The target was acyl carrier protein, a small protein that shuttles growing acyl chains between biosynthetic enzymes. The site on it comprised a short exposed strand, neighbouring helices and their flanking loops, with acidic side chains bordering a hydrophobic patch.

Target sequence: METAPTSPEAFPQVPDREDLKQRLAARLRIDAAALSEKATLDQLGLDSLLLAETVADVETRYHVEFDMAVFAESLVPTLPLGAFLDLLGEGTSRGSSHARA

The binder was a nanobody, with this starting sequence: EVQLVESGGGLVQPGGSLTLSCAASGFTLDGRRMAWYRQAPGKKRELVAYIFGDDYTRYMDSVKGRFTISRDNAKNSVYLQMNSLRAEDTAVYYCAKRQLFKYRGDRENYDYWGQGTLVTVSS

Predicted structure:
Amino acid sequence: METAPTSPEAFPQVPDREDLKQRLAARLRIDAAALSEKATLDQLGLDSLLLAETVADVETRYHVEFDMAVFAESLVPTLPLGAFLDLLGEGTSRGSSHARA
Amino acid sequence: EVQLVESGGGLVQPGGSLTLSCAASGFTLDGRRMAWYRQAPGKKRELVAYIFGDDYTRYMDSVKGRFTISRDNAKNSVYLQMNSLRAEDTAVYYCAKRQLFKYRGDRENYDYWGQGTLVTVSS
Repeated sequence: METAPTSPEAFPQVPDREDLKQRLAARLRIDAAALSEKATLDQLGLDSLLLAETVADVETRYHVEFDMAVFAESLVPTLPLGAFLDLLGEGTSRGSSHARA
Repeated sequence: EVQLVESGGGLVQPGGSLTLSCAASGFTLDGRRMAWYRQAPGKKRELVAYIFGDDYTRYMDSVKGRFTISRDNAKNSVYLQMNSLRAEDTAVYYCAKRQLFKYRGDRENYDYWGQGTLVTVSS
């Protein structure tokens, strides 16, 4: 998403999957190429603090506010990273994320 | 407008099976998180199962191995296959689309619930 930045005032953007991966890799101090979407949150070392920091980054970057009750129902240590990224993007990579356009 | 319409509830004997359906309109299911909840008389509503993303599913412990949540994006519908039903499964079952987040400045966060379908498991 950051390759050609759009005005943040035009429309809020759904979280960009590759941007999220880069930010997570940096927080975990690993190369993004080593970040497997099949790895679970606990296998990646994403504890509650790192997850809270990730959520806060998304809230700030994309001007959103998560419903923590619903979000917490979905988070388990065995959740694959790919599923976590889907959840942050409202469960889709393309079709659903553009309903606001 | 967003609408969720459940169907498939009824009276069934212990050990029996039912398939609940939830037809969605006003939005496309795709990979959005959809869930089934249930509420027995005098109890709080509880999460039964959810599905999102690339068919990631999760179940409450008491229904694992007996219930299966699925979706059919072509029919814009979510299903709950319930097998080996027990008396404690008696409840009104609700299909729900709960909002994960809202954009700042938006009005209320809108959860959508169906009307519910009654499942009674009784000898």

All structures and binding effects here were computed, not measured, and may be mistaken. Residues are numbered sequentially along each chain, not by an antibody scheme.

At the start, the binder's CDR3 ran along target residues His63 to Asp67, CDR2 lay against Leu79, Pro80, Ala83 and Leu87, and several binder side chains surrounded the target's Glu73. Each step mutated the template, meaning the best design so far.

## Step 1: R98I+L100K

The R98I+L100K variant was predicted to bind worse than the template. Binder Arg98 had formed a salt bridge with target Glu73, while Leu100 had nestled against target Val70, Phe71 and Leu87. No reliable pose emerged, but removing an ion pair or placing a charge among hydrophobic groups could each have been costly.

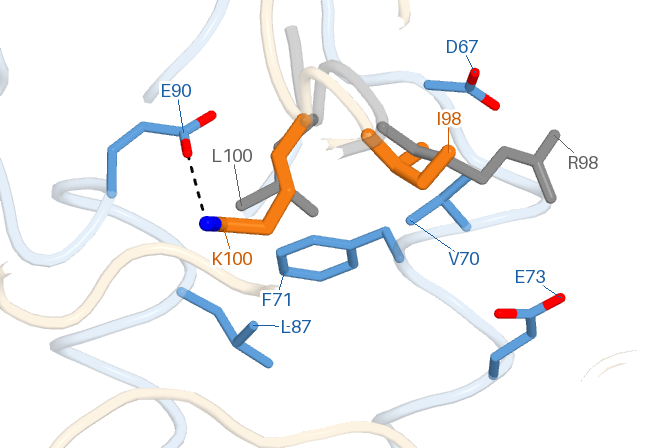
R98I+L100K near target Val70, Phe71, Glu73 and Leu87, with old side chains gray, new ones orange and target residues blue. These views use one predicted model apiece and draw its polar contacts as dashes; a bond that most other predictions lack is treated as absent in the text.

## Step 2: L100F

With L100F alone, recognition of the target was expected to deteriorate. The variant could not be placed confidently. Phenylalanine preserved hydrophobicity, so its larger, rigid ring probably suited the patch less well than branched leucine.

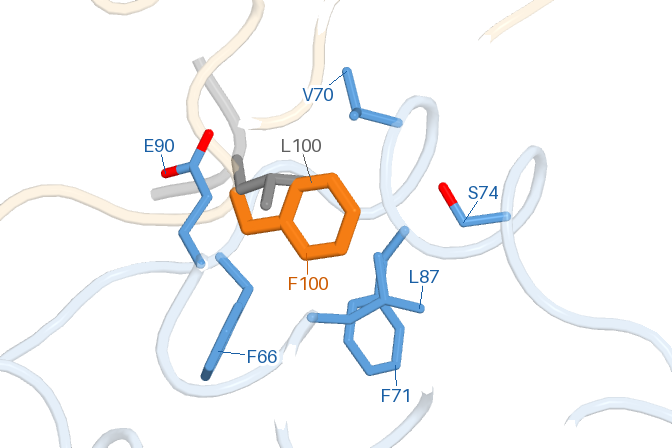
L100F beside target Phe66, Val70, Phe71 and Leu87.

## Step 3: L29E+R33F

L29E+R33F sharply lowered this binder's predicted affinity. Binder Leu29 had made no consistent contact, whereas Arg33 had a salt bridge to target Glu73 and a hydrogen bond to Ser74. A phenyl ring can supply neither, although the pose was uncertain and L29E may have contributed.

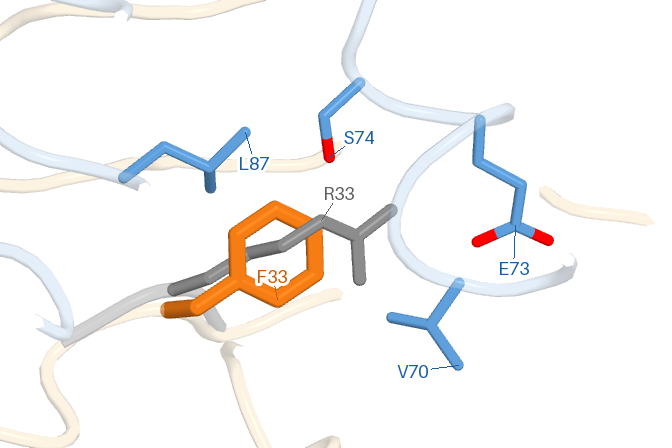
R33F, laid onto the template's pose, near target Glu73 and Ser74.

## Step 4: F52M+L100F

Per the model, F52M+L100F lowered affinity. Binder Phe52 had rested on target Ala83 and Leu87, and the new contacts could not be established. Since L100F had been unfavorable alone, methionine's own effect remained unknown.

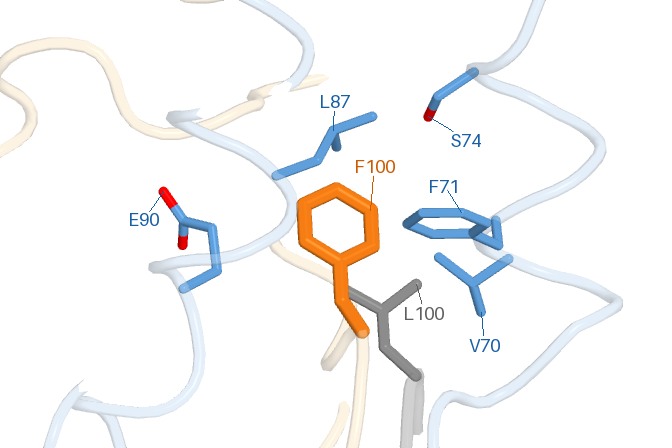
L100F among target Val70, Phe71, Ser74 and Leu87.

## Step 5: R33L+F101R

What R33L+F101R produced was weaker predicted binding, without a dependable pose. Leucine could not replace binder Arg33's polar bonds, and arginine brought charge where binder Phe101 had covered target Val64 and Phe66. Either could explain the decline.

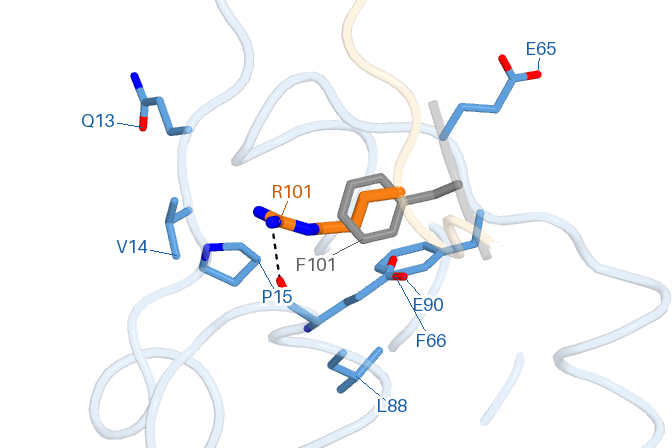
F101R near target Pro15, Phe66, Leu88 and Glu90.

## Step 6: G31D+F101D

For G31D+F101D, the computed verdict was strongly destabilizing for binding. Binder Gly31 had only grazed target Glu90 and Gly91. The variant's placement was unresolved, but it plausibly suffered from losing Phe101's aromatic surface and adding two negative charges near target Glu90. The starting design remained the template.

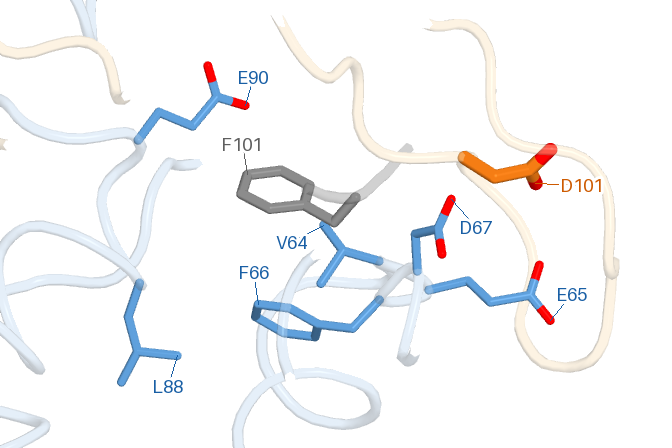
F101D, laid onto the template's pose, near target Val64, Phe66 and Glu90.

## Step 7: K102H

The K102H variant was predicted to bind better. Binder Lys102 had lain against target Glu65, paired backbone to backbone. Histidine kept those contacts and added a hydrogen bond to Glu65, perhaps because its compact ring held a donor in a suitable place. Nearby, binder Phe101 reached target Pro12, and binder Arg104 shifted its packing from Val64 to Glu65. This variant became the template.

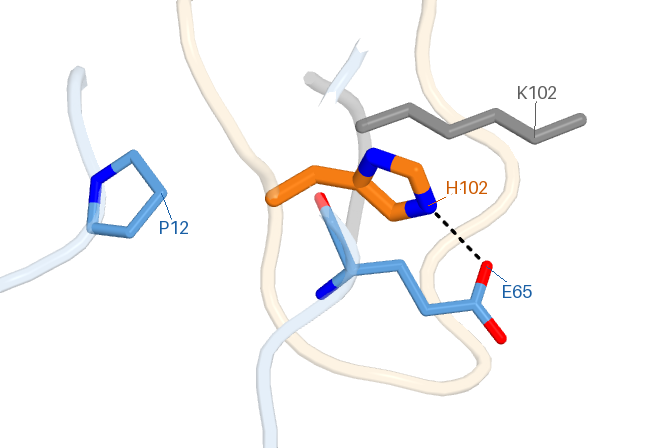
K102H with target Pro12 and Glu65.

## Step 8: R33S+H102R

With R33S+H102R, recognition was expected to deteriorate greatly, and no trustworthy pose was found. Serine was probably too short to replace binder Arg33 at target Glu73 and Ser74, and it lacked the charge. H102R also removed the histidine just gained, so the costs could not be separated.

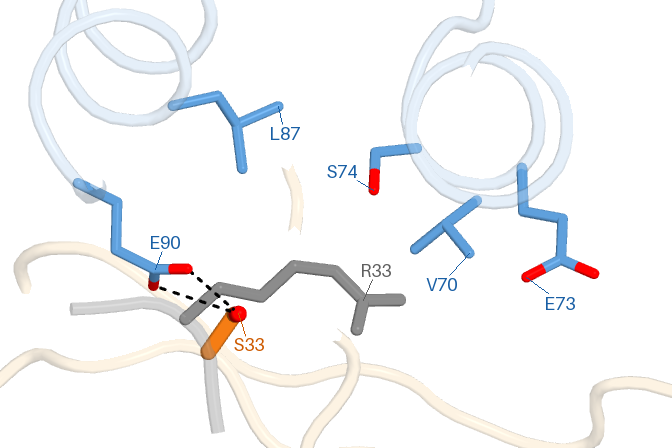
R33S near target Val70, Glu73, Ser74 and Glu90.

## Step 9: R32K+Q99N

R32K+Q99N raised the binder's predicted affinity. Binder Arg32 had leaned on target Phe11, Glu90 and Thr92, whereas lysine merely brushed Glu90. The shorter Asn99 settled against Thr92, replacing Gln99's glancing contacts.

The pose also shifted: binder Arg98 gained a salt bridge to target Asp67, Arg58 a hydrogen bond to the target's Glu73 backbone, and Tyr103 contact with target Thr92. The benefit may have come from this repositioning, though neither mutation could be credited alone. Both entered the template.

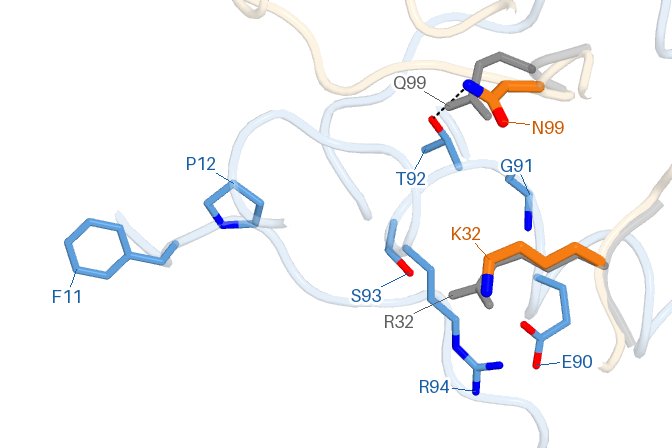
R32K+Q99N near target Phe11, Glu90 and Thr92.

## Step 10: R33S+H102R

Per the model, R33S+H102R greatly lowered affinity on this template too. Binder Arg33 had still bonded to target Glu73 and Ser74, and His102 had still paired with target Glu65. The variant again lacked a credible pose, suggesting that the shift had not made this pair dispensable.

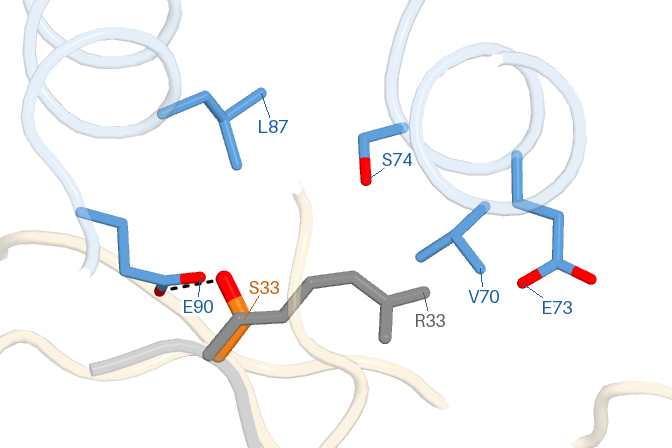
R33S beside target Val70, Glu73, Ser74 and Leu87.

## Step 11: G31K+L100F

What G31K+L100F produced was much weaker predicted binding. Binder Lys31 found no lasting partner. Leu100 had by now also reached target Phe66 and Leu88 and formed a backbone hydrogen bond with Gly91. Phenylalanine lost all three, consistent with a poor fit, although G31K's share was unknown.

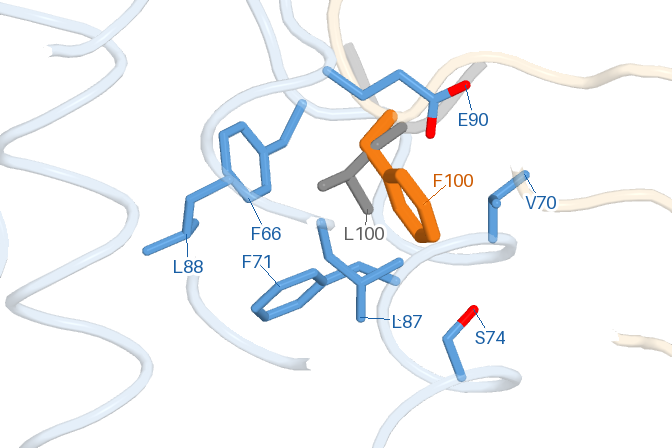
L100F among target Phe66, Phe71, Leu87 and Leu88.

## Step 12: D54S+F101Y

For D54S+F101Y, the computed verdict was stabilizing for binding. Binder Tyr101 retained phenylalanine's contacts with target Pro15, Val64, Phe66, Gly91 and Thr92. It also touched Leu88, hydrogen-bonded to that residue's backbone, and paired its own backbone with Gly91. The added hydroxyl plausibly anchored the ring without sacrificing hydrophobic contact.

Binder Asp54 had skimmed target Asp86, so serine, which made no stable contact, may have eased some repulsion. Both mutations were carried forward.

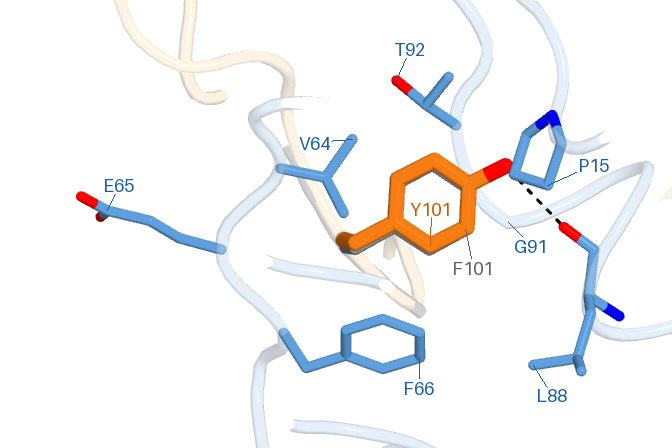
F101Y with target Val64, Phe66, Leu88 and Gly91.

## Step 13: L100F+Y101F

The L100F+Y101F variant was predicted to bind far worse. Binder Phe100 additionally reached target Ser74 and Leu75, but both mutated positions lost their backbone bonds to Gly91, and position 101 lost its hydrogen bond to Leu88. Broader packing apparently did not compensate.

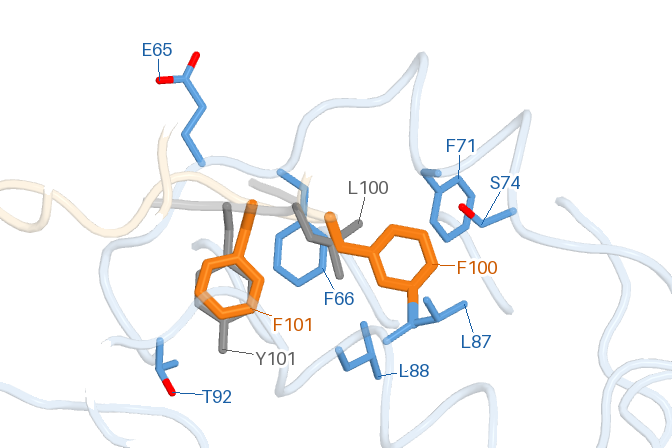
L100F+Y101F near target Phe66, Phe71, Ser74 and Leu88.

## Step 14: Y101F+D111V

With Y101F+D111V, recognition was expected to deteriorate severely. Valine removed binder Asp111's negative charge from beside target Asp67, which in principle should help. However, binder Phe101 lacked tyrosine's hydrogen bonds to target Leu88 and Gly91, and any electrostatic relief seemed outweighed.

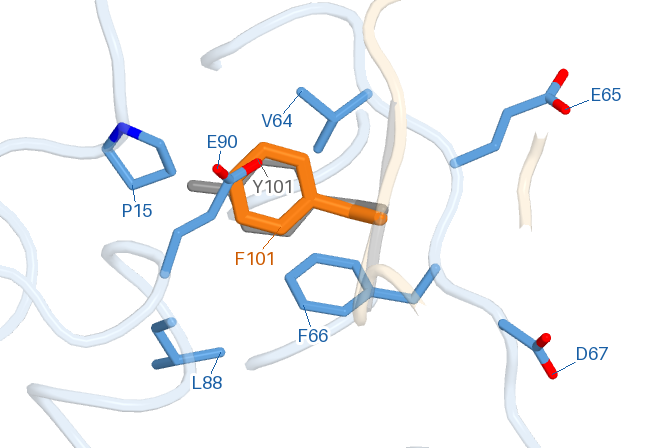
Y101F beside target Pro15, Phe66, Leu88 and Glu90.

## Step 15: Y101F

Y101F by itself sharply lowered predicted affinity, isolating the value of one hydroxyl. The ring still met target Pro15, Val64 and Phe66, but the hydrogen bonds to Leu88 and Gly91 disappeared, as did binder Leu100's bond to Gly91. The hydroxyl therefore probably helped align the neighbouring backbone as well.

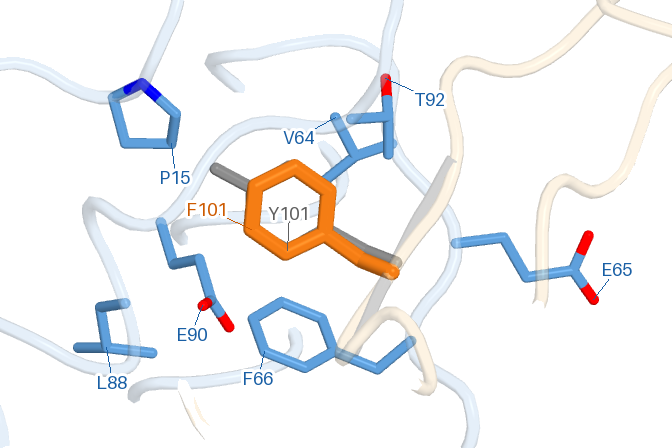
Y101F with target Val64, Phe66, Leu88 and Thr92.

## Step 16: R104W

Per the model, R104W lowered affinity. Tryptophan preserved binder Arg104's hydrogen bonds to the target backbone at His63 and Val64 and added contact with Thr60, but lost the salt bridge and packing with Glu65. Binder His102 also lost a hydrogen bond to Glu65. Charge pairing appeared more useful here than aromatic bulk.

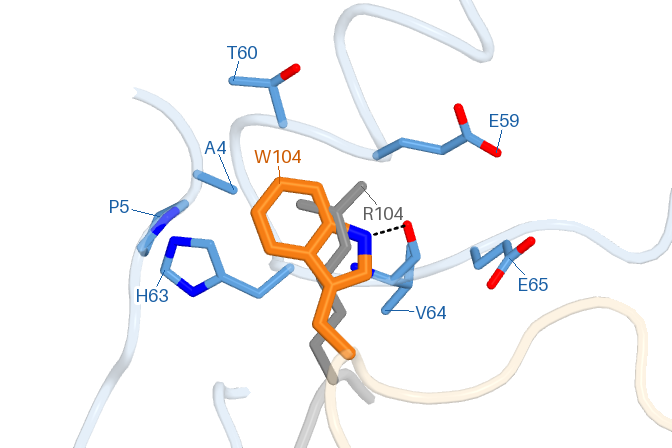
R104W near target Thr60, His63, Val64 and Glu65.

## Step 17: Y101F+E108D

What Y101F+E108D produced was weaker predicted binding. Binder position 101 kept its packing but lost both hydrogen bonds. Binder Glu108 had formed a salt bridge with target Arg94, which the shorter aspartate scarcely reached. The contacts did not explain why the decline was milder than with Y101F alone.

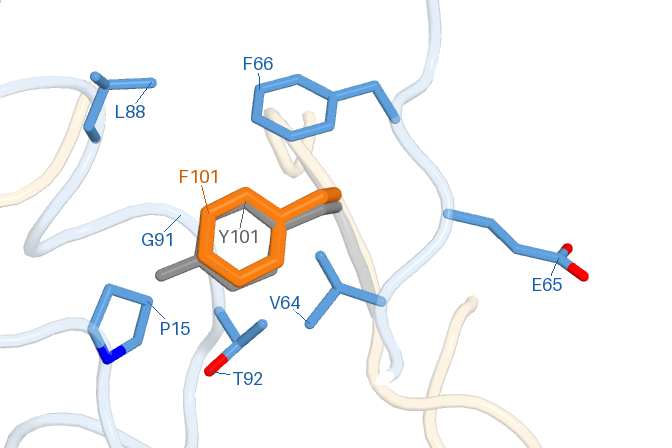
Y101F among target Phe66, Leu88, Gly91 and Thr92.

## Step 18: L100F+E108D

For L100F+E108D, the computed verdict was strongly destabilizing for binding. Binder Phe100 touched target Ser74 but gave up Leu88 and Gly91, including the backbone bond, while binder Asp108 lost hold of target Arg94. Both mutations preserved chemical character, so shape and reach were the likely problems.

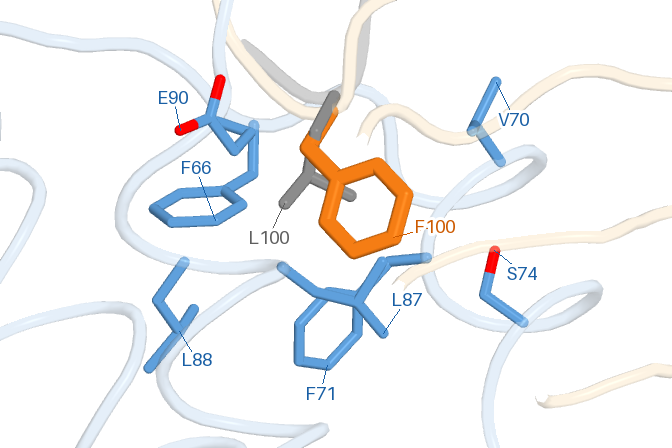
L100F beside target Phe66, Ser74, Leu87 and Leu88.

## The resulting design

The best design came from step 12 and carried R32K+D54S+Q99N+F101Y+K102H. It was predicted to bind far better than the start, with moderate confidence in the modelled interface.

Final sequence: EVQLVESGGGLVQPGGSLTLSCAASGFTLDGKRMAWYRQAPGKKRELVAYIFGSDYTRYMDSVKGRFTISRDNAKNSVYLQMNSLRAEDTAVYYCAKRNLYHYRGDRENYDYWGQGTLVTVSS

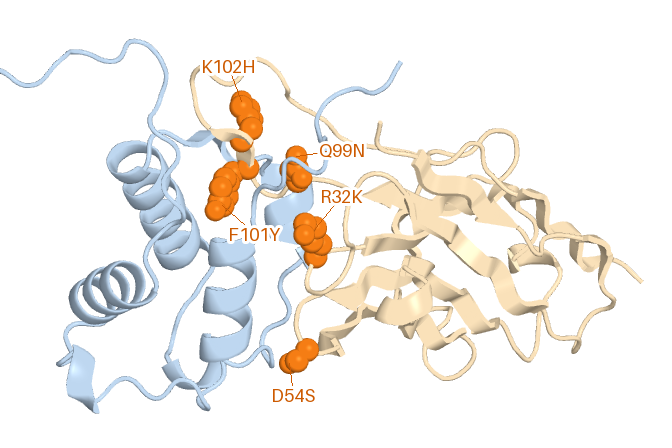
The final complex, with the target pale blue, the binder pale orange and the side chains changed from the start as orange spheres.

The predictions favored a binder whose CDR3 combined a close hydrophobic fit with hydrogen bonds to the target's backbone. At binder position 100, leucine suited the patch formed by target Phe66, Val70, Phe71, Leu87 and Leu88. At 101, tyrosine supplied both a ring and a hydroxyl within reach of the Leu88 backbone. Along the target's strand, binder His102 was preferred to lysine and Arg104 to tryptophan, both engaging target Glu65. Single mutations supported all four preferences.

Around this core, the favored design paired opposite charges: binder Arg33 and Arg98 with target Glu73, Arg98 also with target Asp67, and binder Asp106 and Glu108 with target Arg94. Evidence for these residues, as for Lys32, Phe52, Ser54 and Asn99, came only from contacts or combined mutations.

The predictions argued against phenylalanine at either 100 or 101 and, less directly, against putting charge on the hydrophobic patch, removing the arginines facing Glu73, or shortening Glu108. They favored side chains that fitted closely while preserving the surrounding hydrogen bonds and salt bridges.